# Reviewing a minibinder against a DUF4265 domain-containing protein

The binder covers a mixed surface on its target, a DUF4265 domain-containing protein. A helix presents a tryptophan among acidic side chains, then runs into a largely nonpolar loop. Nearby lie the leucines of a strand and of an otherwise acidic loop.

Target sequence: MTTFVRLSELLDAFEWVSAVGPFENNAYVSRETGKIWLVSDLDDSGDEPPADVDDDSLYLAVPSKNELDLGRSLALEFTEEHVPARSVEVRGFFGRPGAYGKFKSLLDAIGMLDTWHAYESNGIEQALRAWADQNGIQFTAEPP

Starting binder, 89 residues: EEKYAYFFRSKNFKIFIWPDEEDPDIIVVFVMNREGPRMYKFSDNRSDELAEIALEAFLFLLKNDDSFVVEIYDYDGKLIKKIEYRKER

In silico complex, binder last:
Amino acid sequence: MTTFVRLSELLDAFEWVSAVGPFENNAYVSRETGKIWLVSDLDDSGDEPPADVDDDSLYLAVPSKNELDLGRSLALEFTEEHVPARSVEVRGFFGRPGAYGKFKSLLDAIGMLDTWHAYESNGIEQALRAWADQNGIQFTAEPP
Amino acid sequence: EEKYAYFFRSKNFKIFIWPDEEDPDIIVVFVMNREGPRMYKFSDNRSDELAEIALEAFLFLLKNDDSFVVEIYDYDGKLIKKIEYRKER
């Protein structure tokens, strides 16, 4: 079965499930239609997802940043490649609140923040394309 | 400072607004409508933009819907305030 999805919509869903906040966010891709359902545990409105959304034969759960190792692991990999002298300091940020803010502040102070954003964007897209390929997803044309 | 998340819902829209816990310089906005989800991320050097973005969402819904609900949550997921709005007509 091949499922057709817009990459931009999958990226939006990825950000939804990866966002850290007061909501428990999940996202599901319909294998049949490619429609993406965004679900929050705090939304009790009448816009409920399909009752069978947890059926793996019908829906694909969109992975989070942590499930694809695009959080701490990617930041540490970047640091080893680009700023190895600061690796111990960066490892010290993670495991505490505000780790990414500290990481980005450090990179900004040494002029590496734009390089990190490009590295992160490429890493996310590569990981999502690999996940999509493993799950029978092909991408459609983006609107202009 | 206390962090809050906003959830606006109407017949036609759901809008989620919260500061990202991993990156405090980012405020996440998700808008869901009939065309599908759209996400906006706002980056600034001042974290006081949350109330301004929430106000923009409120004004957007005033212009585009007859009624809507605003729910405000703390970061433990506790509902702090619920506001129901309906246009007079």

All structures and binding outcomes here are computed, not measured. Each candidate is made from the incumbent, the best design at that point, and compared with it. Changes always refer to binder residues.

## Around the target's nonpolar loop

D74→S, in a binder loop, leaves the modelled interaction about as strong as before. Aspartate and serine both merely graze target P22. Binder Y75 gains a hydrogen bond to the backbone of target V20, to no evident benefit, and the starting design remains the incumbent.

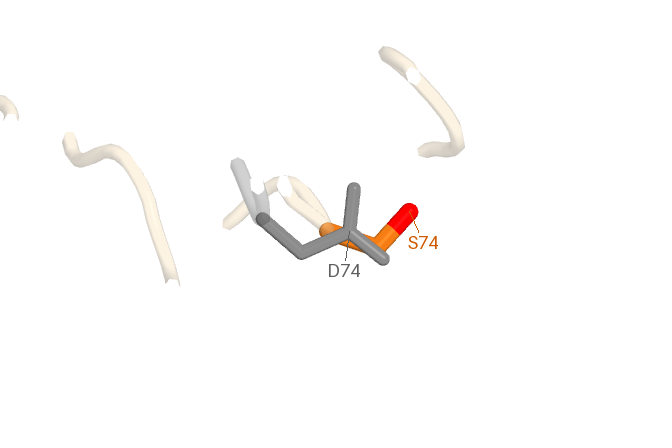
D74→S, with the old side chain gray and the new one orange; target residues, blue in close-ups, are too distant to be drawn here. These views use one predicted model apiece and draw its polar contacts as dashes; some don't hold up in repeat predictions, and the text doesn't count them.

With A5→K in strand 1, the modelled interaction gets far weaker. Alanine rests against target P22, whereas the lysine candidate cannot be placed reliably on the target. A long, charged side chain probably fits poorly at this nonpolar spot.

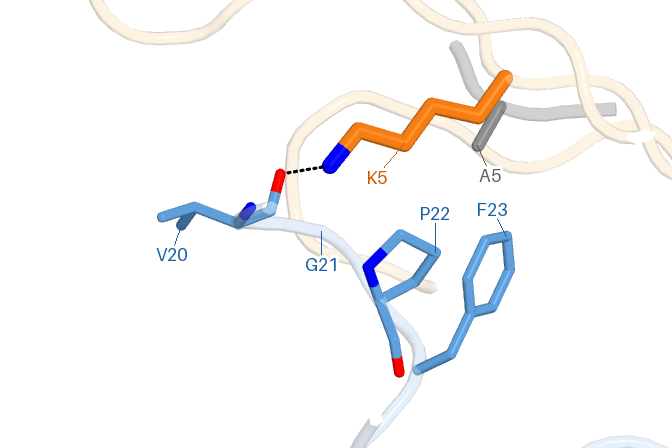
A5→K beside target V20, G21, P22 and F23.

The loop change D20→L strengthens the modelled interaction and is carried forward. Aspartate only brushes target A19 and V20, while leucine settles against A19, plausibly a better match for its methyl group. Binder W18 also gains a hydrogen bond to the A19 backbone and contact with target N25. Binder F30 reaches A19 too, while binder E22 leaves target V20.

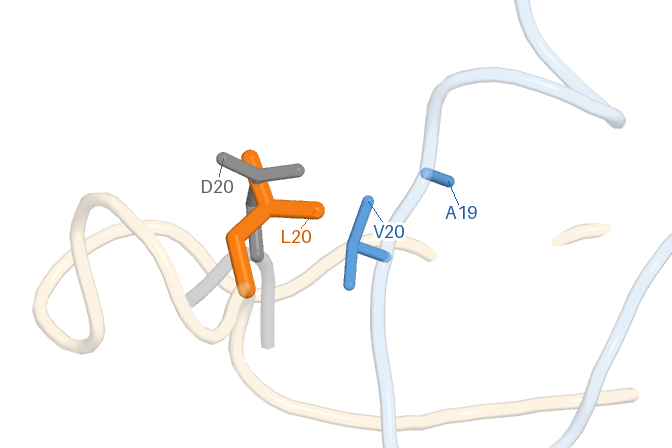
D20→L with target A19 and V20.

## Across the binder's sheet

K14→H, in strand 2, makes no appreciable difference to the modelled interaction. Lysine's salt bridge with target D43 gives way to contact with target S45 and a hydrogen bond to its backbone. One polar arrangement may compensate for the other. The incumbent keeps lysine.

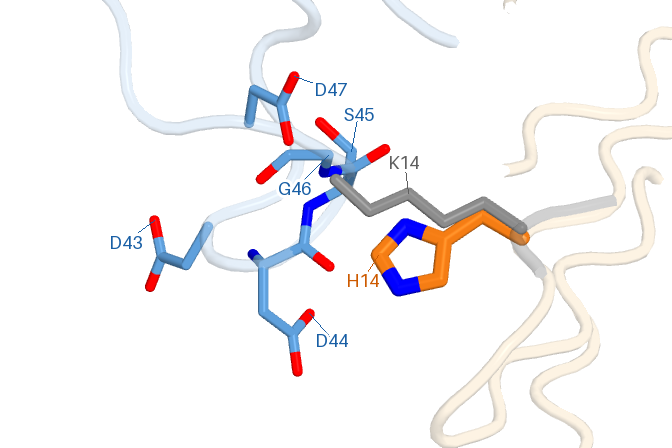
K14→H alongside the target loop from D43 to D47.

The modelled interaction gets weaker with F30→Y in strand 3. Phenylalanine lies against target E15, W16 and A19; tyrosine keeps W16 but trades the others for target L38. Binder W18 also shifts from target N25 to W16. The added hydroxyl may be hard to accommodate without disturbing this packing, and phenylalanine stays.

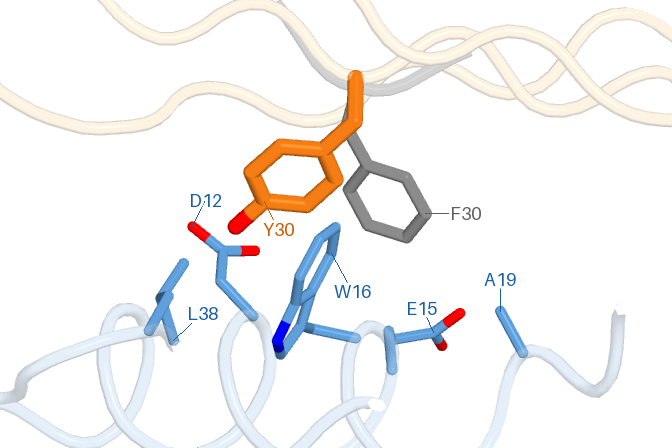
F30→Y among target D12, E15, W16, A19 and L38.

P37→L, in strand 4, gives a stronger modelled interaction and a new incumbent. Proline meets only target L38, whereas leucine also reaches target D12 and W16. The longer nonpolar side chain likely covers more of the surface around the tryptophan, and it may also suit a strand better.

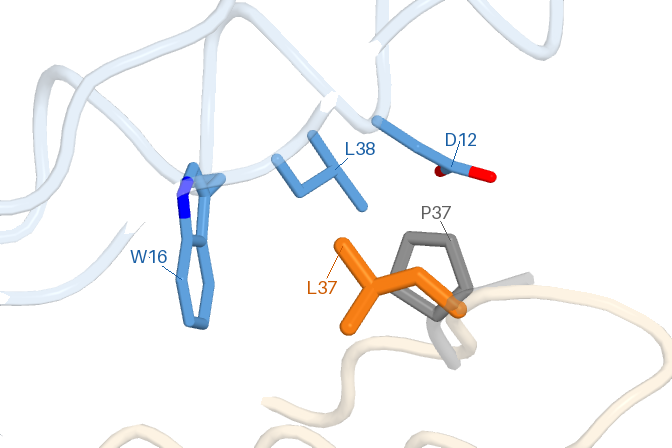
P37→L with target D12, W16 and L38.

After Y73→F in strand 5, the modelled interaction holds level. Either ring contacts target F23 and L42, suggesting that the hydroxyl contributes little here. Tyrosine is retained.

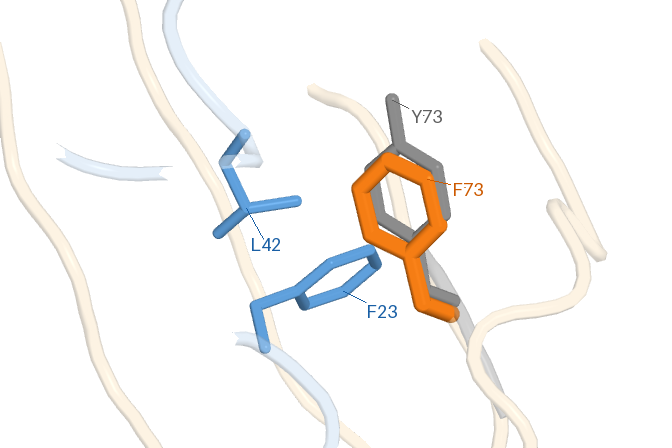
Y73→F next to target F23 and L42.

I80→V, in strand 6, leaves the modelled interaction essentially unchanged and is not adopted. Neither side chain has lasting contact with the target, and a new contact between binder W18 and target A19 brings no clear gain.

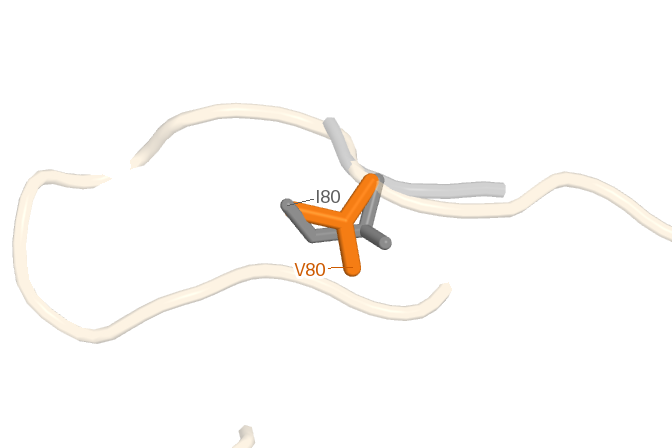
I80→V, with no target residue near enough to draw.

## The sheet face and adjoining loops

The candidate A5→V + E21→M + M32→I + M39→Y makes the modelled interaction stronger and becomes the incumbent. Valine extends the contact with target P22 to F23. In the loop, methionine preserves the backbone hydrogen bond and packing with target V20 and adds target G21. Isoleucine, in strand 3, meets target W16 and L38 as its predecessor does. Tyrosine, in strand 4, adds target D12 to the existing E15 contact.

Elsewhere, the hydrogen bond from binder W18 moves from the backbone of target A19 to that of V20. Broader packing is a plausible reason for the gain, but no single change can take the credit.

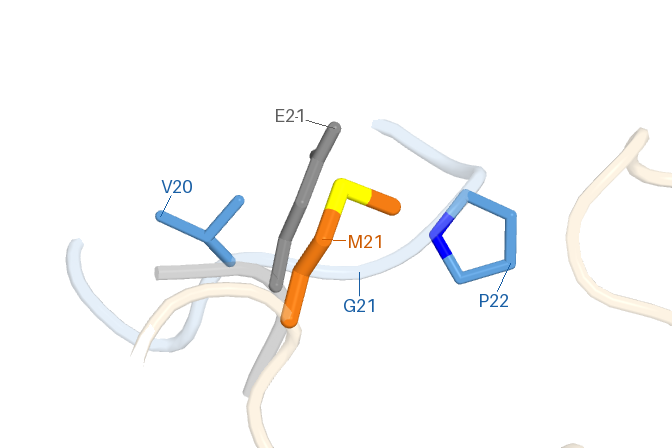
E21→M against target V20, G21 and P22.

The reversal L20→D weakens the modelled interaction. Leucine's contact with target A19 disappears, and aspartate only skims target V20. New contacts from binder E22 to target V20 and binder Y73 to target F23 do not make up the loss. Leucine, now favored over aspartate in two backgrounds, stays.

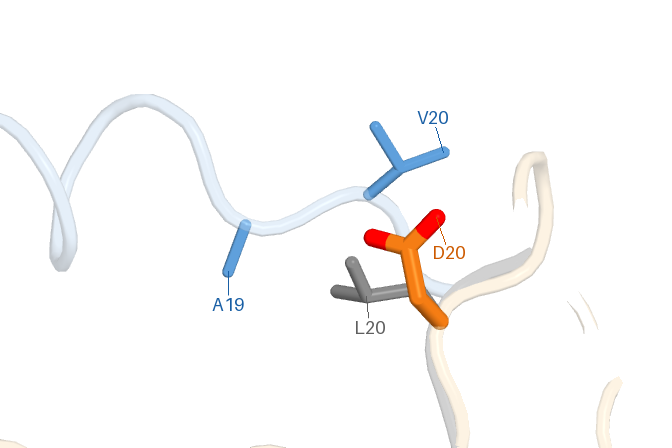
L20→D with target A19 and V20.

With R38→K in strand 4, the modelled interaction is much the same. Both side chains are positive and hardly reach target D12, so there is probably little at stake. Arginine remains.

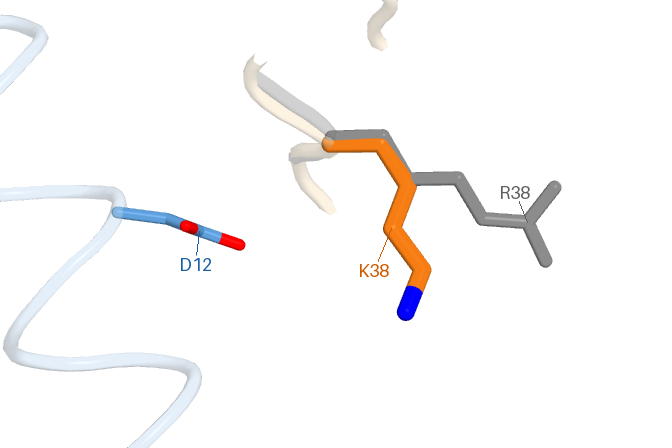
R38→K near target D12.

V5→K + F7→R + Y73→L + Y75→E leaves the modelled interaction far weaker. In the incumbent, V5 meets target P22 and F23, its strand 1 neighbor F7 meets target L42 and D43, Y73 meets target L42, and loop residue Y75 meets target P22. The candidate has no dependable bound arrangement to inspect. Adding charge to this largely nonpolar patch is a likely cause. Lysine at position 5 is already damaging alone in the starting design, so the other changes cannot be judged separately.

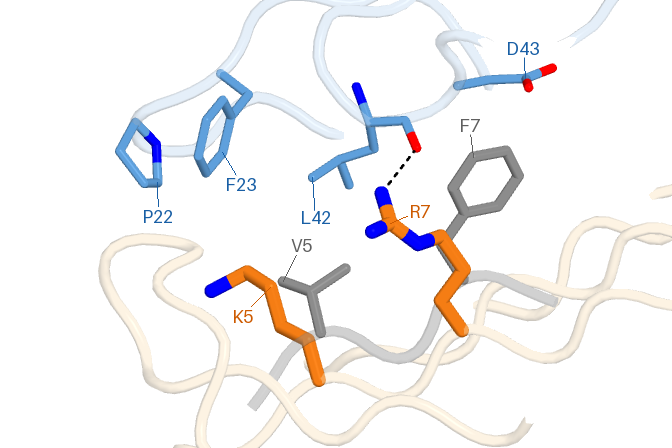
V5→K + F7→R with target P22, F23, L42 and D43.

For V5→Q + F7→Y + E22→N + Y39→E, the modelled interaction weakens sharply, and the incumbent stands. Glutamine keeps target P22 but loses F23, while tyrosine keeps target L42 but loses D43. Binder loop position 22 moves from target Y100 to V20. Glutamate at 39 still touches target E15, but puts negative charge close to both it and target D12. Repulsion and thinner packing may each contribute, despite a new salt bridge between binder K41 and target E15.

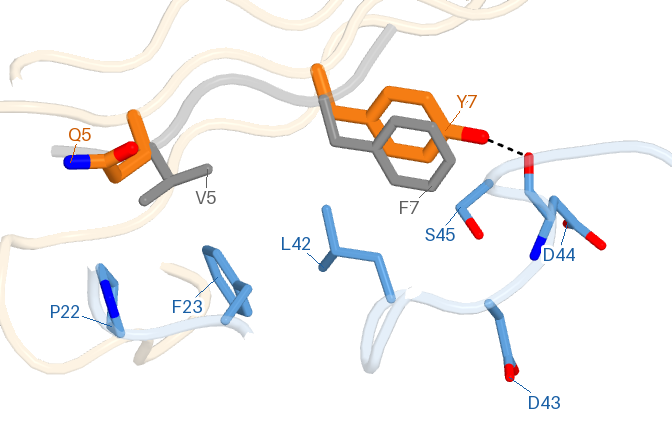
V5→Q + F7→Y facing target P22, F23 and L42 through S45.

The modelled interaction stays about level with the loop change D65→E, which is not kept. Both side chains carry the same charge, and neither consistently reaches the target.

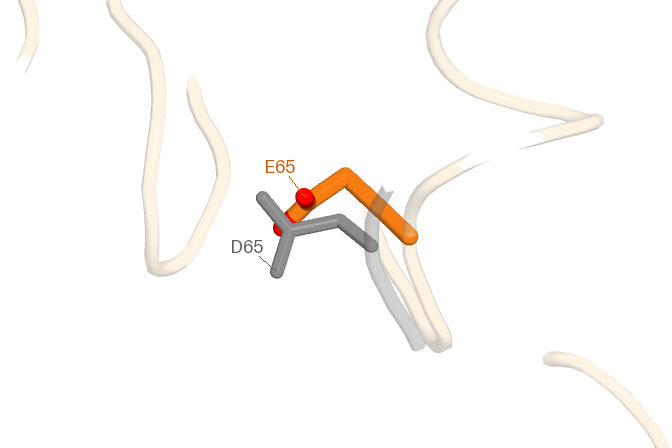
D65→E, with no target residue within drawing distance.

## Along the target's helix and its surroundings

F7→I + L20→I + Y39→K + E71→M produces a far weaker modelled interaction. Isoleucine at 7 retains target L42 but loses D43, and isoleucine at 20 gives up target A19 for a glancing touch on V20. Lysine keeps target E15 but loses D12, forming no salt bridge despite its complementary charge. Position 71, in strand 5, has no persistent contact either way. Binder I32 and L37 also lose target W16, so the packing seems to loosen broadly, though the blame cannot be assigned to one change. None is kept.

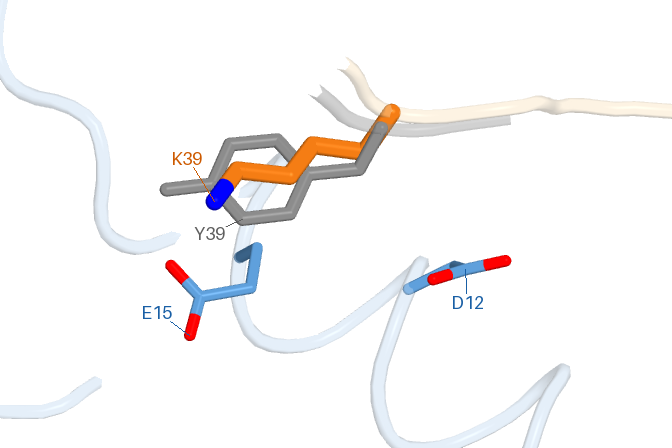
Y39→K beside target D12 and E15.

Y39→F has little effect on the modelled interaction, so tyrosine stays. Phenylalanine holds target E15 and loses D12, suggesting that neither the hydroxyl nor that D12 contact is essential.

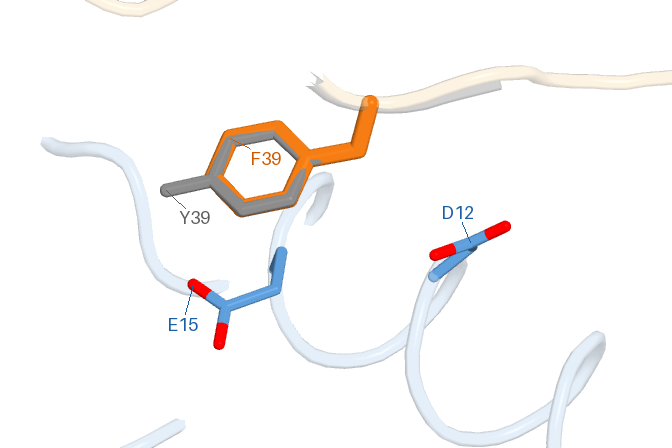
Y39→F beside target D12 and E15.

With F30→K, the modelled interaction becomes far weaker. The ring that lies against target E15, W16 and A19 is gone, and no trustworthy complex emerges. Nearby acids apparently cannot repay the cost of putting a charge in its place. Together with the tyrosine result, this points to a preference for a fully nonpolar side chain.

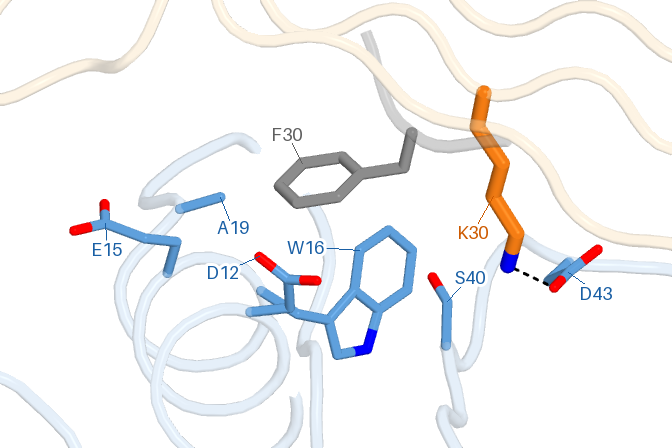
F30→K amid target D12, E15, W16, A19, S40 and D43.

## The interface as a whole

The best design carries A5→V + D20→L + E21→M + M32→I + P37→L + M39→Y. Its modelled interaction is far stronger than the starting binder's, and its interface is predicted with confidence.

Final binder: EEKYVYFFRSKNFKIFIWPLMEDPDIIVVFVINREGLRYYKFSDNRSDELAEIALEAFLFLLKNDDSFVVEIYDYDGKLIKKIEYRKER

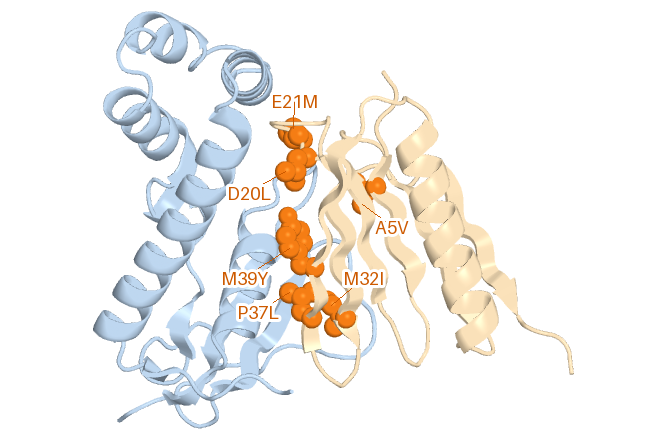
The final complex, with the target pale blue, the binder pale orange and side chains that differ from the start as orange spheres.

The predictions favor a nonpolar sheet face covering target W16, A19, P22, F23, L38 and L42. The clearest preferences on the binder are phenylalanine at 30, leucine at 20 against target A19, and leucine at 37 across target W16 and L38. Binder V5, M21, I32 and Y39 are supported as a group, and either tyrosine or phenylalanine serves at 39 and 73.

Binder F7, F16, W18 and Y75 complete the aromatic surface, though none is tested alone. Polar contacts include hydrogen bonds from binder W18 and the M21 backbone to the backbone of target V20, and salt bridges from binder K14 to target D43 and binder D23 to target K104. The K14 bridge appears replaceable.

The predictions disfavor lysine at binder 5 or 30, tyrosine at 30 and aspartate at 20. Less certainly, because the evidence comes from combined changes, they disfavor charge at 39 and replacing F7. Modest substitutions at binder 38, 65, 74 and 80 offer little. Although this target is acidic, the computed gains come with broader nonpolar contact rather than added positive charge.